The target is a GNAT family acetyltransferase from Actinomycetes, possibly one domain of a longer protein. Enzymes of this family transfer an acetyl group from acetyl-CoA to a substrate.

Target sequence: MESVTLATGSADADELAAVAAQTFPLACPPSTPAEDIASFIDAHLSAGRFADYLADPRRAIITAAHDGRIIGYAMLIRDAAGNTAELSKIYVLPDHHGTGASTALMDRALATAESWGVRCVWLGVNQANQRAQRFYAKSGFNVNGTRTFQVGTRLENDYLMVRELG

The binder is a minibinder of 86 residues, built from three helices and the loops that join them.

Starting design: NDDEFKAIRFEQQREFVVFQVGRFFREAEKNGGATRAEVERMLKFLLDSREFARRMFAPDGDDDDDDEFEVFDYDAIEREVRAAVR

Modelled complex:
């Protein structure tokens, strides 16, 4: 744990993209065609996308580093109209899971949201993802409703979980 | 067992399935339907994704009931995919 260094808003977009491209395939079935993985990476995890996120004044990217290399990140998005922020991503390389990096990223994200003066942080989480729900509950989030998301032509539901700040 | 790793990978896998399914239906709408080959490829992807999610992310030994672990209503998605053939 003590070997992890946290930073906010100062990451290199190319390094973030390289970490994302290295790790995203691990979330995919081994049979997944490489071109489909590449399409997702190009659409969502490119250096250009991370550069846009880093430049967006409503977003903050928190990074965790070990030995000078990014091993995980979290992203917050504050609501321009309200007193809330979304925790939209939290993510750690598999070689560094179990090291407390996710907890460290979460703690820094919550502190960042608190420094913004928001009253709560919220997130959506799949109803079947009990492990994530337990992790968020340990961090003070509670289920506070549902929200819909679209899968193809269908609407399905996530839980909306909220952490009050104070 | 690394619950944090599995929790994070679960959400990434879910996002990827949403992306792939969304792309399939956008292309089918654009082209007046999907080819048989495109339908079969998407059905295989859904099957592989369903099996991967069950193997990797289903709860171990904490479940007091026999409910099957499912990330999406895969049966409903598969029906819509089959219906997109032109």
């Amino acid at each position: 744990m003590e070997s992890v260094t946290l930073a906010t808003g100062s990451a290199d977009a190319d390094e973030l993209a390289a970490v994302a491209a290295q790790t995203f395939p691990l979330a995919c079935p081994p049979s997944t065609p490489a071109e489909d993985i590449a399409s997702f990476i190009d659409a969502h995890l490119s250096a250009g996308r991370f550069a846009d996120y880093l430049a967006d004044p409503r977003r903050a990217i928190i990074t965790a580093a070990h030995d000078g290399r990014i091993i995980g990140y979290a992203m917050l998005i504050r609501d321009a109209a309200g007193n809330t922020a979304e925790l939209s991503k939290i993510y750690v390389l598999p070689d560094h899971h179990g090291t407390g990096a996710s907890t460290a990223l979460m703690d820094r994200a919550l502190a960042t949201a608190e420094s913004w003066g928001v009253r709560c942080v919220w997130l959506g989480v799949n109803q079947a993802n009990q492990r994530a729900q337990r992790f968020y509950a340990k961090s003070g989030f509670n289920v506070n409703g549902t929200r819909t998301f679209q899968v193809g032509t269908r609407l399905e539901n996530d839980y909306l979980m909220v952490r009050e700040l104070g | 067992n690394d619950d944090e790793f599995k929790a994070i990978r679960f959400e990434q896998q879910r996002e990827f399935v949403v992306f792939q399914v969304g792309r399939f239906f956008r292309e089918a709408e654009k082209n007046g339907g999907a080819t048989r080959a495109e339908v079969e490829r998407m059905l295989k992807f859904l099957l592989d994704s369903r099996e991967f999610a069950r193997r990797m992310f289903a709860p171990d030994g904490d479940d007091d009931d026999d409910d099957e672990f499912e990330v999406f209503d895969y049966d409903a998605i598969e029906r819509e995919v089959r219906a997109a053939v032109r």

Every structure described here, and every effect on binding, comes from computer prediction and not from a laboratory test.

In the starting design, helix 1 does most of the work. Its Phe16 sits among the target's Phe24, Cys28, Thr32, Asp36 and Phe40, and its Phe19 lies against Ser39, Phe40, Ala43 and His44. Close by, the binder's Arg23 forms a salt bridge with the target's Asp36. Nearer the start of the helix, Ile8 rests on Tyr91, while Phe10 covers Asn126, Ala128 and Asn129. Helix 2 adds Phe52, which meets Ala27, Cys28, Pro29 and Pro30. The loop before helix 3, and helix 3 itself, reach the strand residues around Val151, Arg154 and Glu156. This design is the first reference, and each variant is compared with the reference of the moment.

## Asp73 and Ala76

Would ordering Asp73 to Trp with Ala76 to Glu give me a better binder than I have now? No, the prediction is an equivalent binder, so the reference stays.

Both positions lie near the target's Arg154, one in the loop before helix 3 and the other in the helix. Asp73 holds Arg154 in a salt bridge, which Trp73 cannot do, though its backbone hydrogen bond to Glu156 remains. Glu76 forms a new salt bridge with the same arginine. The likely reading is that one charge pair replaces another.

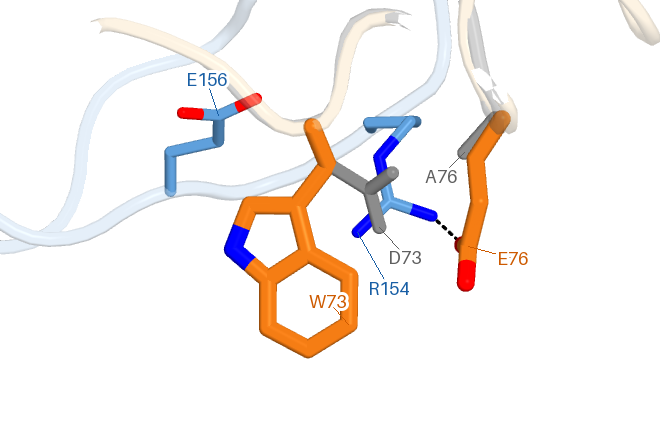
Trp73 and Glu76 in orange, with the old side chains in gray and the target's Arg154 and Glu156 in blue. In every panel, a dashed line is a polar contact in that particular model; only those that persist from model to model count as bonds in the text.

## Glu11 and Glu80

Is the Glu11 to Tyr, Glu80 to Arg variant going to bind the target worse? Yes, much worse by prediction, and the reference is kept.

In the middle of helix 1, the Glu11 side chain hydrogen-bonds to Asn129 and to the backbone of Asn126. Tyr11 loses both and makes only slight contact with Gly124. Nearby, the binder's Ala7 also loses its backbone hydrogen bond to Asn129. In helix 3, Arg80 still hydrogen-bonds to Thr153 but no longer rests on Arg154. Losing the polar contacts around Asn126 and Asn129 probably hurts, but the two mutations came together and their shares can't be separated.

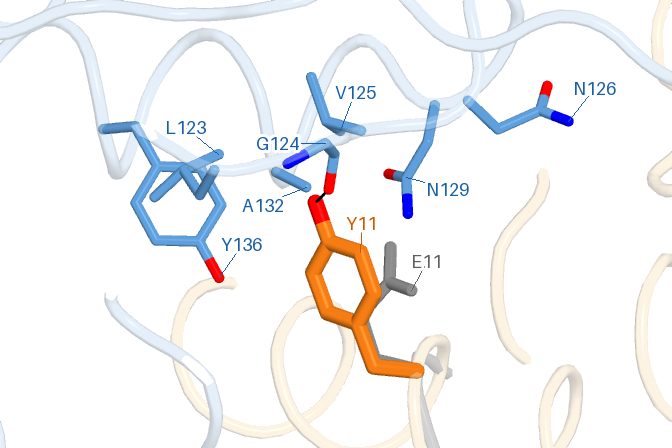
Glu11 to Tyr, shown with the target's Leu123, Gly124, Val125, Asn126, Asn129, Ala132 and Tyr136.

## Glu4 and Ala7

Does changing Glu4 to Lys and Ala7 to Val weaken the interaction between the binder and the target? Yes, the interaction is predicted to weaken, and the reference does not change.

Both residues sit early in helix 1. Glu4 hydrogen-bonds to Ser102, whereas Lys4 turns to Thr103 and Phe135. Val7 still touches Arg131 and Ala132, but the backbone hydrogen bond from position 7 to Asn129 is gone. Glu11 also loses its bond to the backbone of Asn126. Fewer hydrogen bonds overall may explain the drop, though neither mutation can be blamed alone.

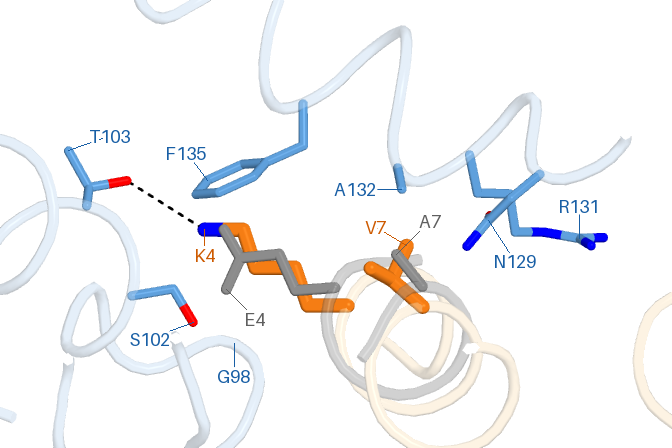
Glu4 to Lys and Ala7 to Val, near the target's Gly98, Ser102, Thr103, Asn129, Arg131, Ala132 and Phe135.

## Arg9 and Arg41

Would ordering Arg9 to Gln with Arg41 to Lys give me a better binder than I have now? Yes, a better binder is predicted, and this variant becomes the reference.

Arg9, in helix 1, lies over Leu26, Ala27 and Tyr91. Gln9 covers less, keeping only Ala27, but its side chain hydrogen-bonds to that residue's backbone. Position 41, in helix 2, has no steady contact before the change and only a slight one afterward, near Glu35 and Asp36. A shorter, uncharged side chain may suit the largely nonpolar patch under position 9, but the pair was not split.

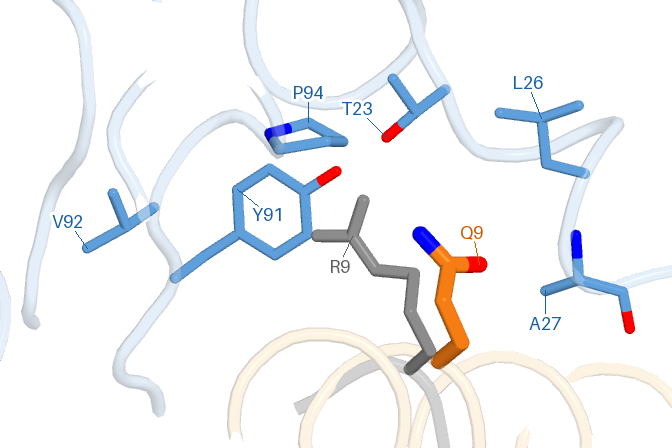
Arg9 to Gln, with the target's Thr23, Leu26, Ala27, Tyr91, Val92 and Pro94.

## Ile8 and Phe10

Is the Ile8 to Leu, Phe10 to Glu variant going to bind the target worse? Yes, worse according to the model, so the reference holds.

Leu8 keeps Tyr91 and adds Ile90. Glu10 keeps only Asn129 of the three residues that Phe10 covers, losing Asn126 and Ala128. Gln9, between them, gives up its hydrogen bond to the backbone of Ala27. The loss of a large aromatic surface at position 10 is a plausible cause, since position 8 keeps its contacts, but this variant does not prove it.

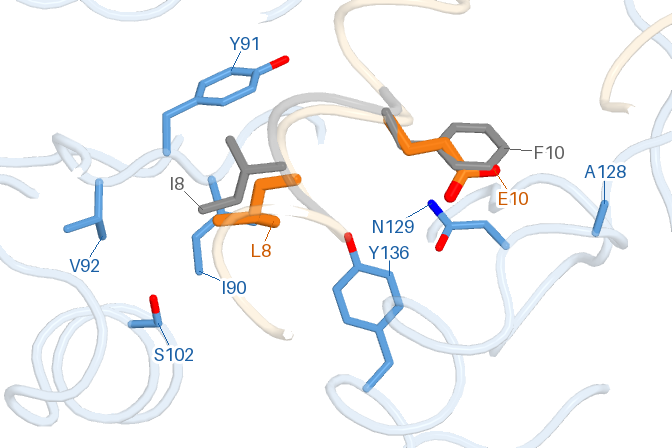
Ile8 to Leu and Phe10 to Glu, beside the target's Ile90, Tyr91, Val92, Ser102, Ala128, Asn129 and Tyr136.

## Phe10 and Phe69

Does changing Phe10 to Asn and Phe69 to Met weaken the interaction between the binder and the target? Yes, a weaker interaction is predicted, and the reference remains in place.

Phe10 in helix 1 and Phe69 in the loop before helix 3 both touch the target's Ala128. Asn10 has no steady contact at all, and Met69 hardly reaches Ala128. Elsewhere Asp3 loses its salt bridge with Arg131, while Asp2 gains a hydrogen bond to the backbone of Gly98. Both mutations remove aromatic surface from the same spot, which probably matters, though the share of each is unknown.

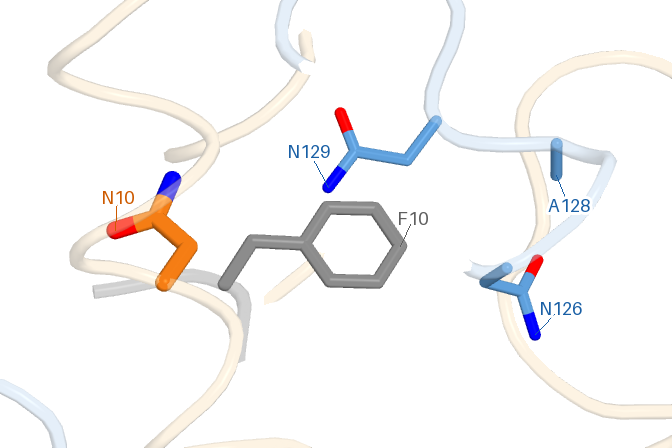
Phe10 to Asn, with the target's Asn126, Ala128 and Asn129.

## Ile8

Would ordering Ile8 to Phe give me a better binder than I have now? Yes, the model expects a better binder, and the variant becomes the reference.

This mutation comes alone, so the gain belongs to it. Ile8 touches only Tyr91, while Phe8 reaches Ile90, Tyr91, Ser102 and Phe135. Other contacts shift too: Asp60 gains a salt bridge with Arg131, and Gln9 trades the backbone of Ala27 for a hydrogen bond to Tyr91. The larger aromatic ring probably helps by covering more of this mostly nonpolar patch.

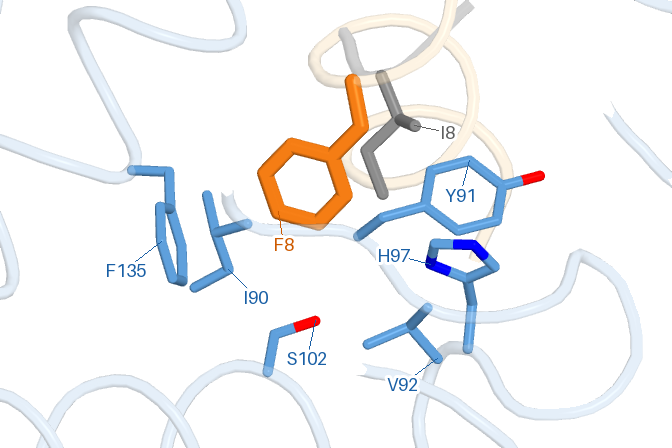
Ile8 to Phe, among the target's Ile90, Tyr91, Val92, His97, Ser102 and Phe135.

## Lys6 and Phe72

Is the Lys6 to Arg, Phe72 to Leu variant going to bind the target worse? No, it is predicted to bind about equally, and the reference carries on unchanged.

Lys6, in helix 1, lies against the target's Arg131 despite their like charges, and Arg6 does the same. In the loop before helix 3, Leu72 keeps Phe149 and Glu156 but gives up Val151. Asp3 also loses a salt bridge with Arg134. Charge is kept at one position and a nonpolar side chain at the other, which may be why so little changes.

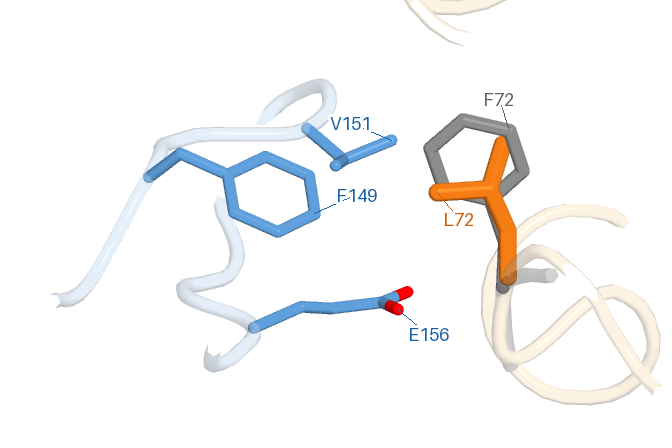
Phe72 to Leu, with the target's Phe149, Val151 and Glu156.

## Gln13 and Arg14

Does changing Gln13 to His and Arg14 to Glu weaken the interaction between the binder and the target? No, the interaction is predicted to tighten, and this variant is the new reference.

These neighbors sit mid-helix 1. Gln13 rests on Ala27; His13 does too, and adds Pro29 and a hydrogen bond to the backbone of Ala27. Arg14 has a salt bridge with Asp158, which Glu14 replaces with an unfavorable like charge, although it gains a hydrogen bond to Asn126. Glu11 now bonds to Tyr136 instead of Asn126 and Asn129. The new contacts may outweigh the lost charge pair, but which mutation helps is unresolved.

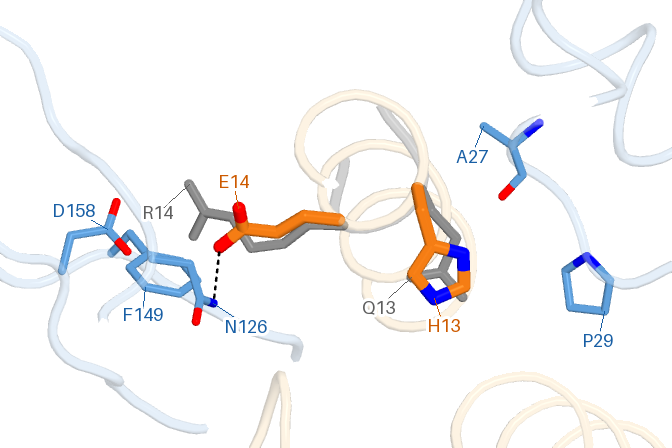
Gln13 to His and Arg14 to Glu, near the target's Ala27, Pro29, Asn126, Phe149 and Asp158.

## Gln12 and Val21

Would ordering Gln12 to Met with Val21 to Ile give me a better binder than I have now? No, an equivalent binder is expected, and the reference stands.

Both are in helix 1. Met12 still lies on Phe24 and Tyr91 but loses Gln12's hydrogen bond to Lys89. Ile21 stays on Val151, as Val21 did. The nonpolar contacts persist in both places, which fits a flat result.

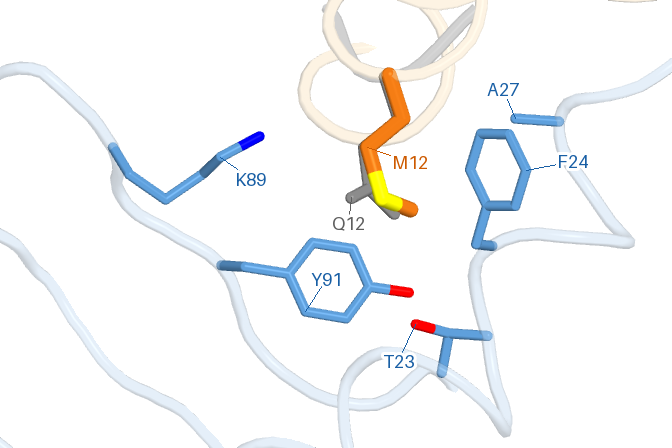
Gln12 to Met, with the target's Thr23, Phe24, Ala27, Lys89 and Tyr91.

## Phe8 and Phe69

Is the Phe8 to Met, Phe69 to Ile variant going to bind the target worse? No, about equally by prediction, and the reference is retained.

Met8 keeps Ile90 and Tyr91, and swaps Ser102 and Phe135 for Val92 and His97. Ile69 still rests on Ala128. Long or bulky nonpolar side chains seem able to fill both places, at least when changed together.

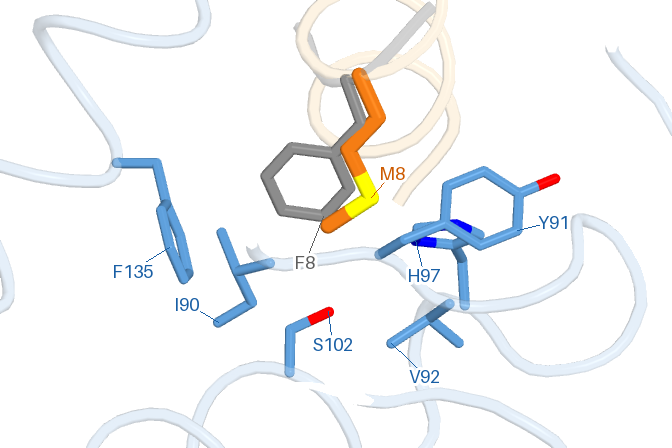
Phe8 to Met, beside the target's Ile90, Tyr91, Val92, His97, Ser102 and Phe135.

## Glu4

Does changing Glu4 to Asn weaken the interaction between the binder and the target? No, the interaction is essentially unaffected in the prediction, and the reference is not replaced.

Glu4 hydrogen-bonds to Ser102 and touches Phe135. Asn4 loses the hydrogen bond but rests on both residues. That single bond therefore seems to carry little weight here.

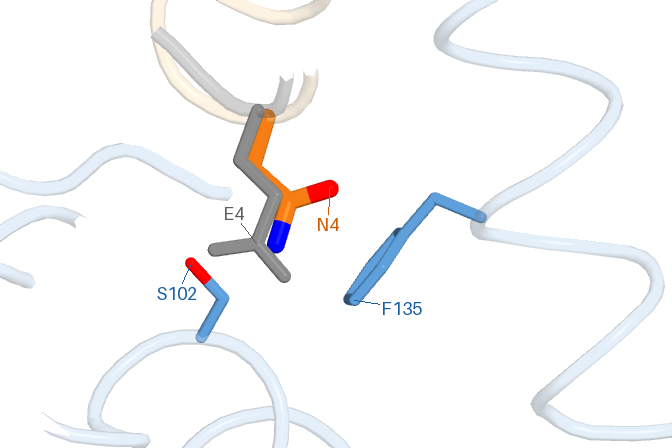
Glu4 to Asn, with the target's Ser102 and Phe135.

## Glu11

Would ordering Glu11 to Gln give me a better binder than I have now? No, the model predicts an equivalent binder, and the reference is the same as before.

Glu11 hydrogen-bonds to Tyr136, and so does Gln11. His13 loses its contact with Pro29. The negative charge appears unnecessary at position 11 so long as the side chain can still hydrogen-bond.

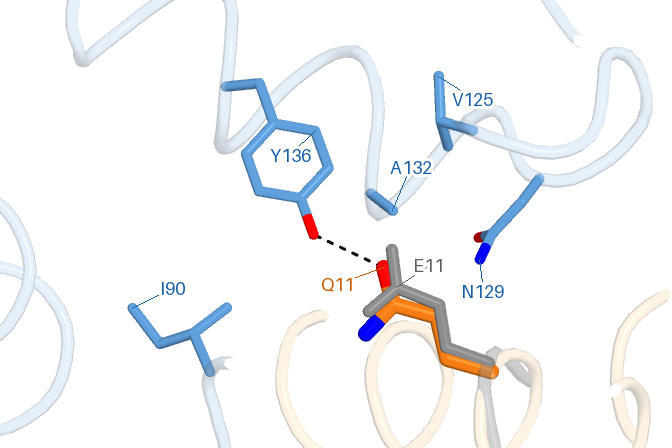
Glu11 to Gln, among the target's Ile90, Val125, Asn129, Ala132 and Tyr136.

## Asp2

Is the Asp2 to Glu variant going to bind the target worse? No, about equally in the model's estimate, and the reference is kept.

At the start of helix 1, neither side chain has a steady contact with the target. The charge is the same as well, so little reason for a change is visible.

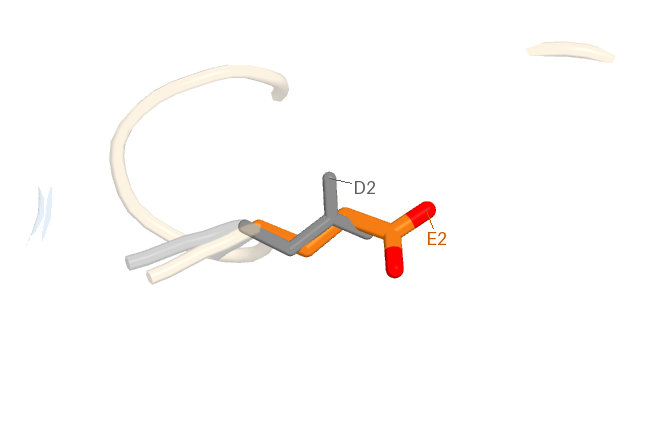
Asp2 to Glu, where no target residue is close enough to be drawn.

## Ala76

Does changing Ala76 to Ile weaken the interaction between the binder and the target? No, the interaction is predicted to be essentially unaffected, and the reference stays.

Ile76, in helix 3, touches Arg154 just as Ala76 does. Around it, Asp73 loses its salt bridge with Arg154 and Ile77 leaves Val151. The contacts alone don't explain why these losses cost nothing.

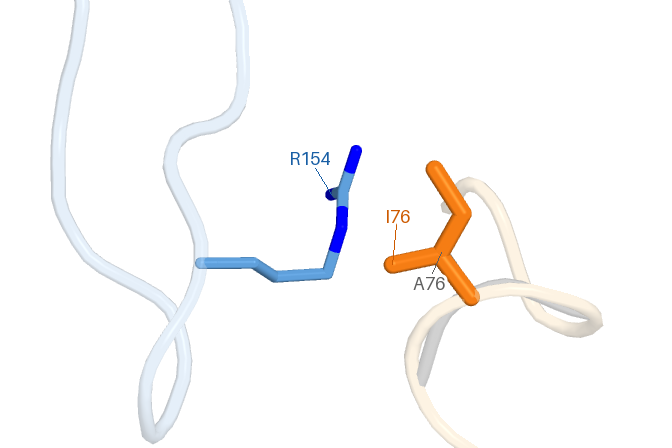
Ala76 to Ile, with the target's Arg154.

## The final design

The best design is the reference set by the His13 and Glu14 variant. It differs from the start by Ile8 to Phe, Arg9 to Gln, Gln13 to His, Arg14 to Glu and Arg41 to Lys, and is predicted to bind far better than the starting design.

Final design: NDDEFKAFQFEQHEEFVVFQVGRFFREAEKNGGATRAEVEKMLKFLLDSREFARRMFAPDGDDDDDDEFEVFDYDAIEREVRAAVR

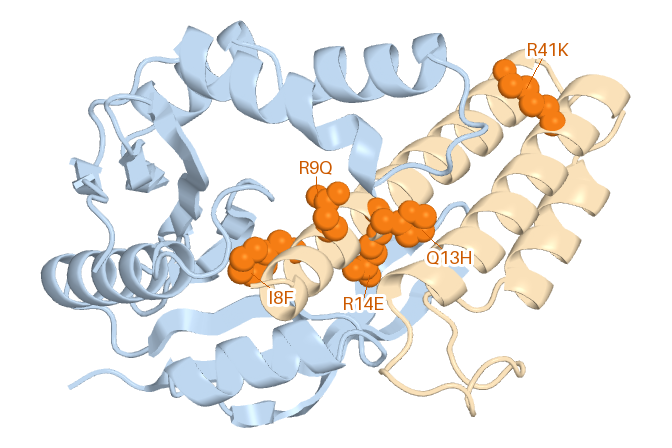
The whole final complex, with the target in pale blue, the binder in pale orange and the side chains that differ from the start as orange spheres.

## What this target wants from a binder

The predictions favor a helix that presents nonpolar, often aromatic side chains, with polar groups placed between them. Position 8 faces Ile90 and Tyr91 and wants a large nonpolar side chain: Phe beats Ile, and Met appears to match Phe. At position 10, Phe is the safer choice over Asn126, Ala128 and Asn129, since both variants that replace it with a polar residue are worse, though each carries a second mutation.

Position 11 needs a side chain that can hydrogen-bond, and Glu and Gln serve equally. Tyr belongs to the worst variant, alongside a change at position 80. Gln at 9, and His at 13 with Glu at 14, belong to improved variants, but their separate effects are unknown. Position 4 accepts Glu or Asn; Lys there is doubtful, having been tried only with Val at 7.

Around Arg154, the binder has room to vary, as the changes at 73 and 76 show. Phe16, Phe19 and Phe52 make broad contacts, and Arg23 pairs with Asp36; none of them was varied, so keeping them is a sensible default and not a tested rule. The main things to avoid are giving up aromatic surface near Ala128 and losing hydrogen bonds near Asn126 and Asn129 without new contacts in return.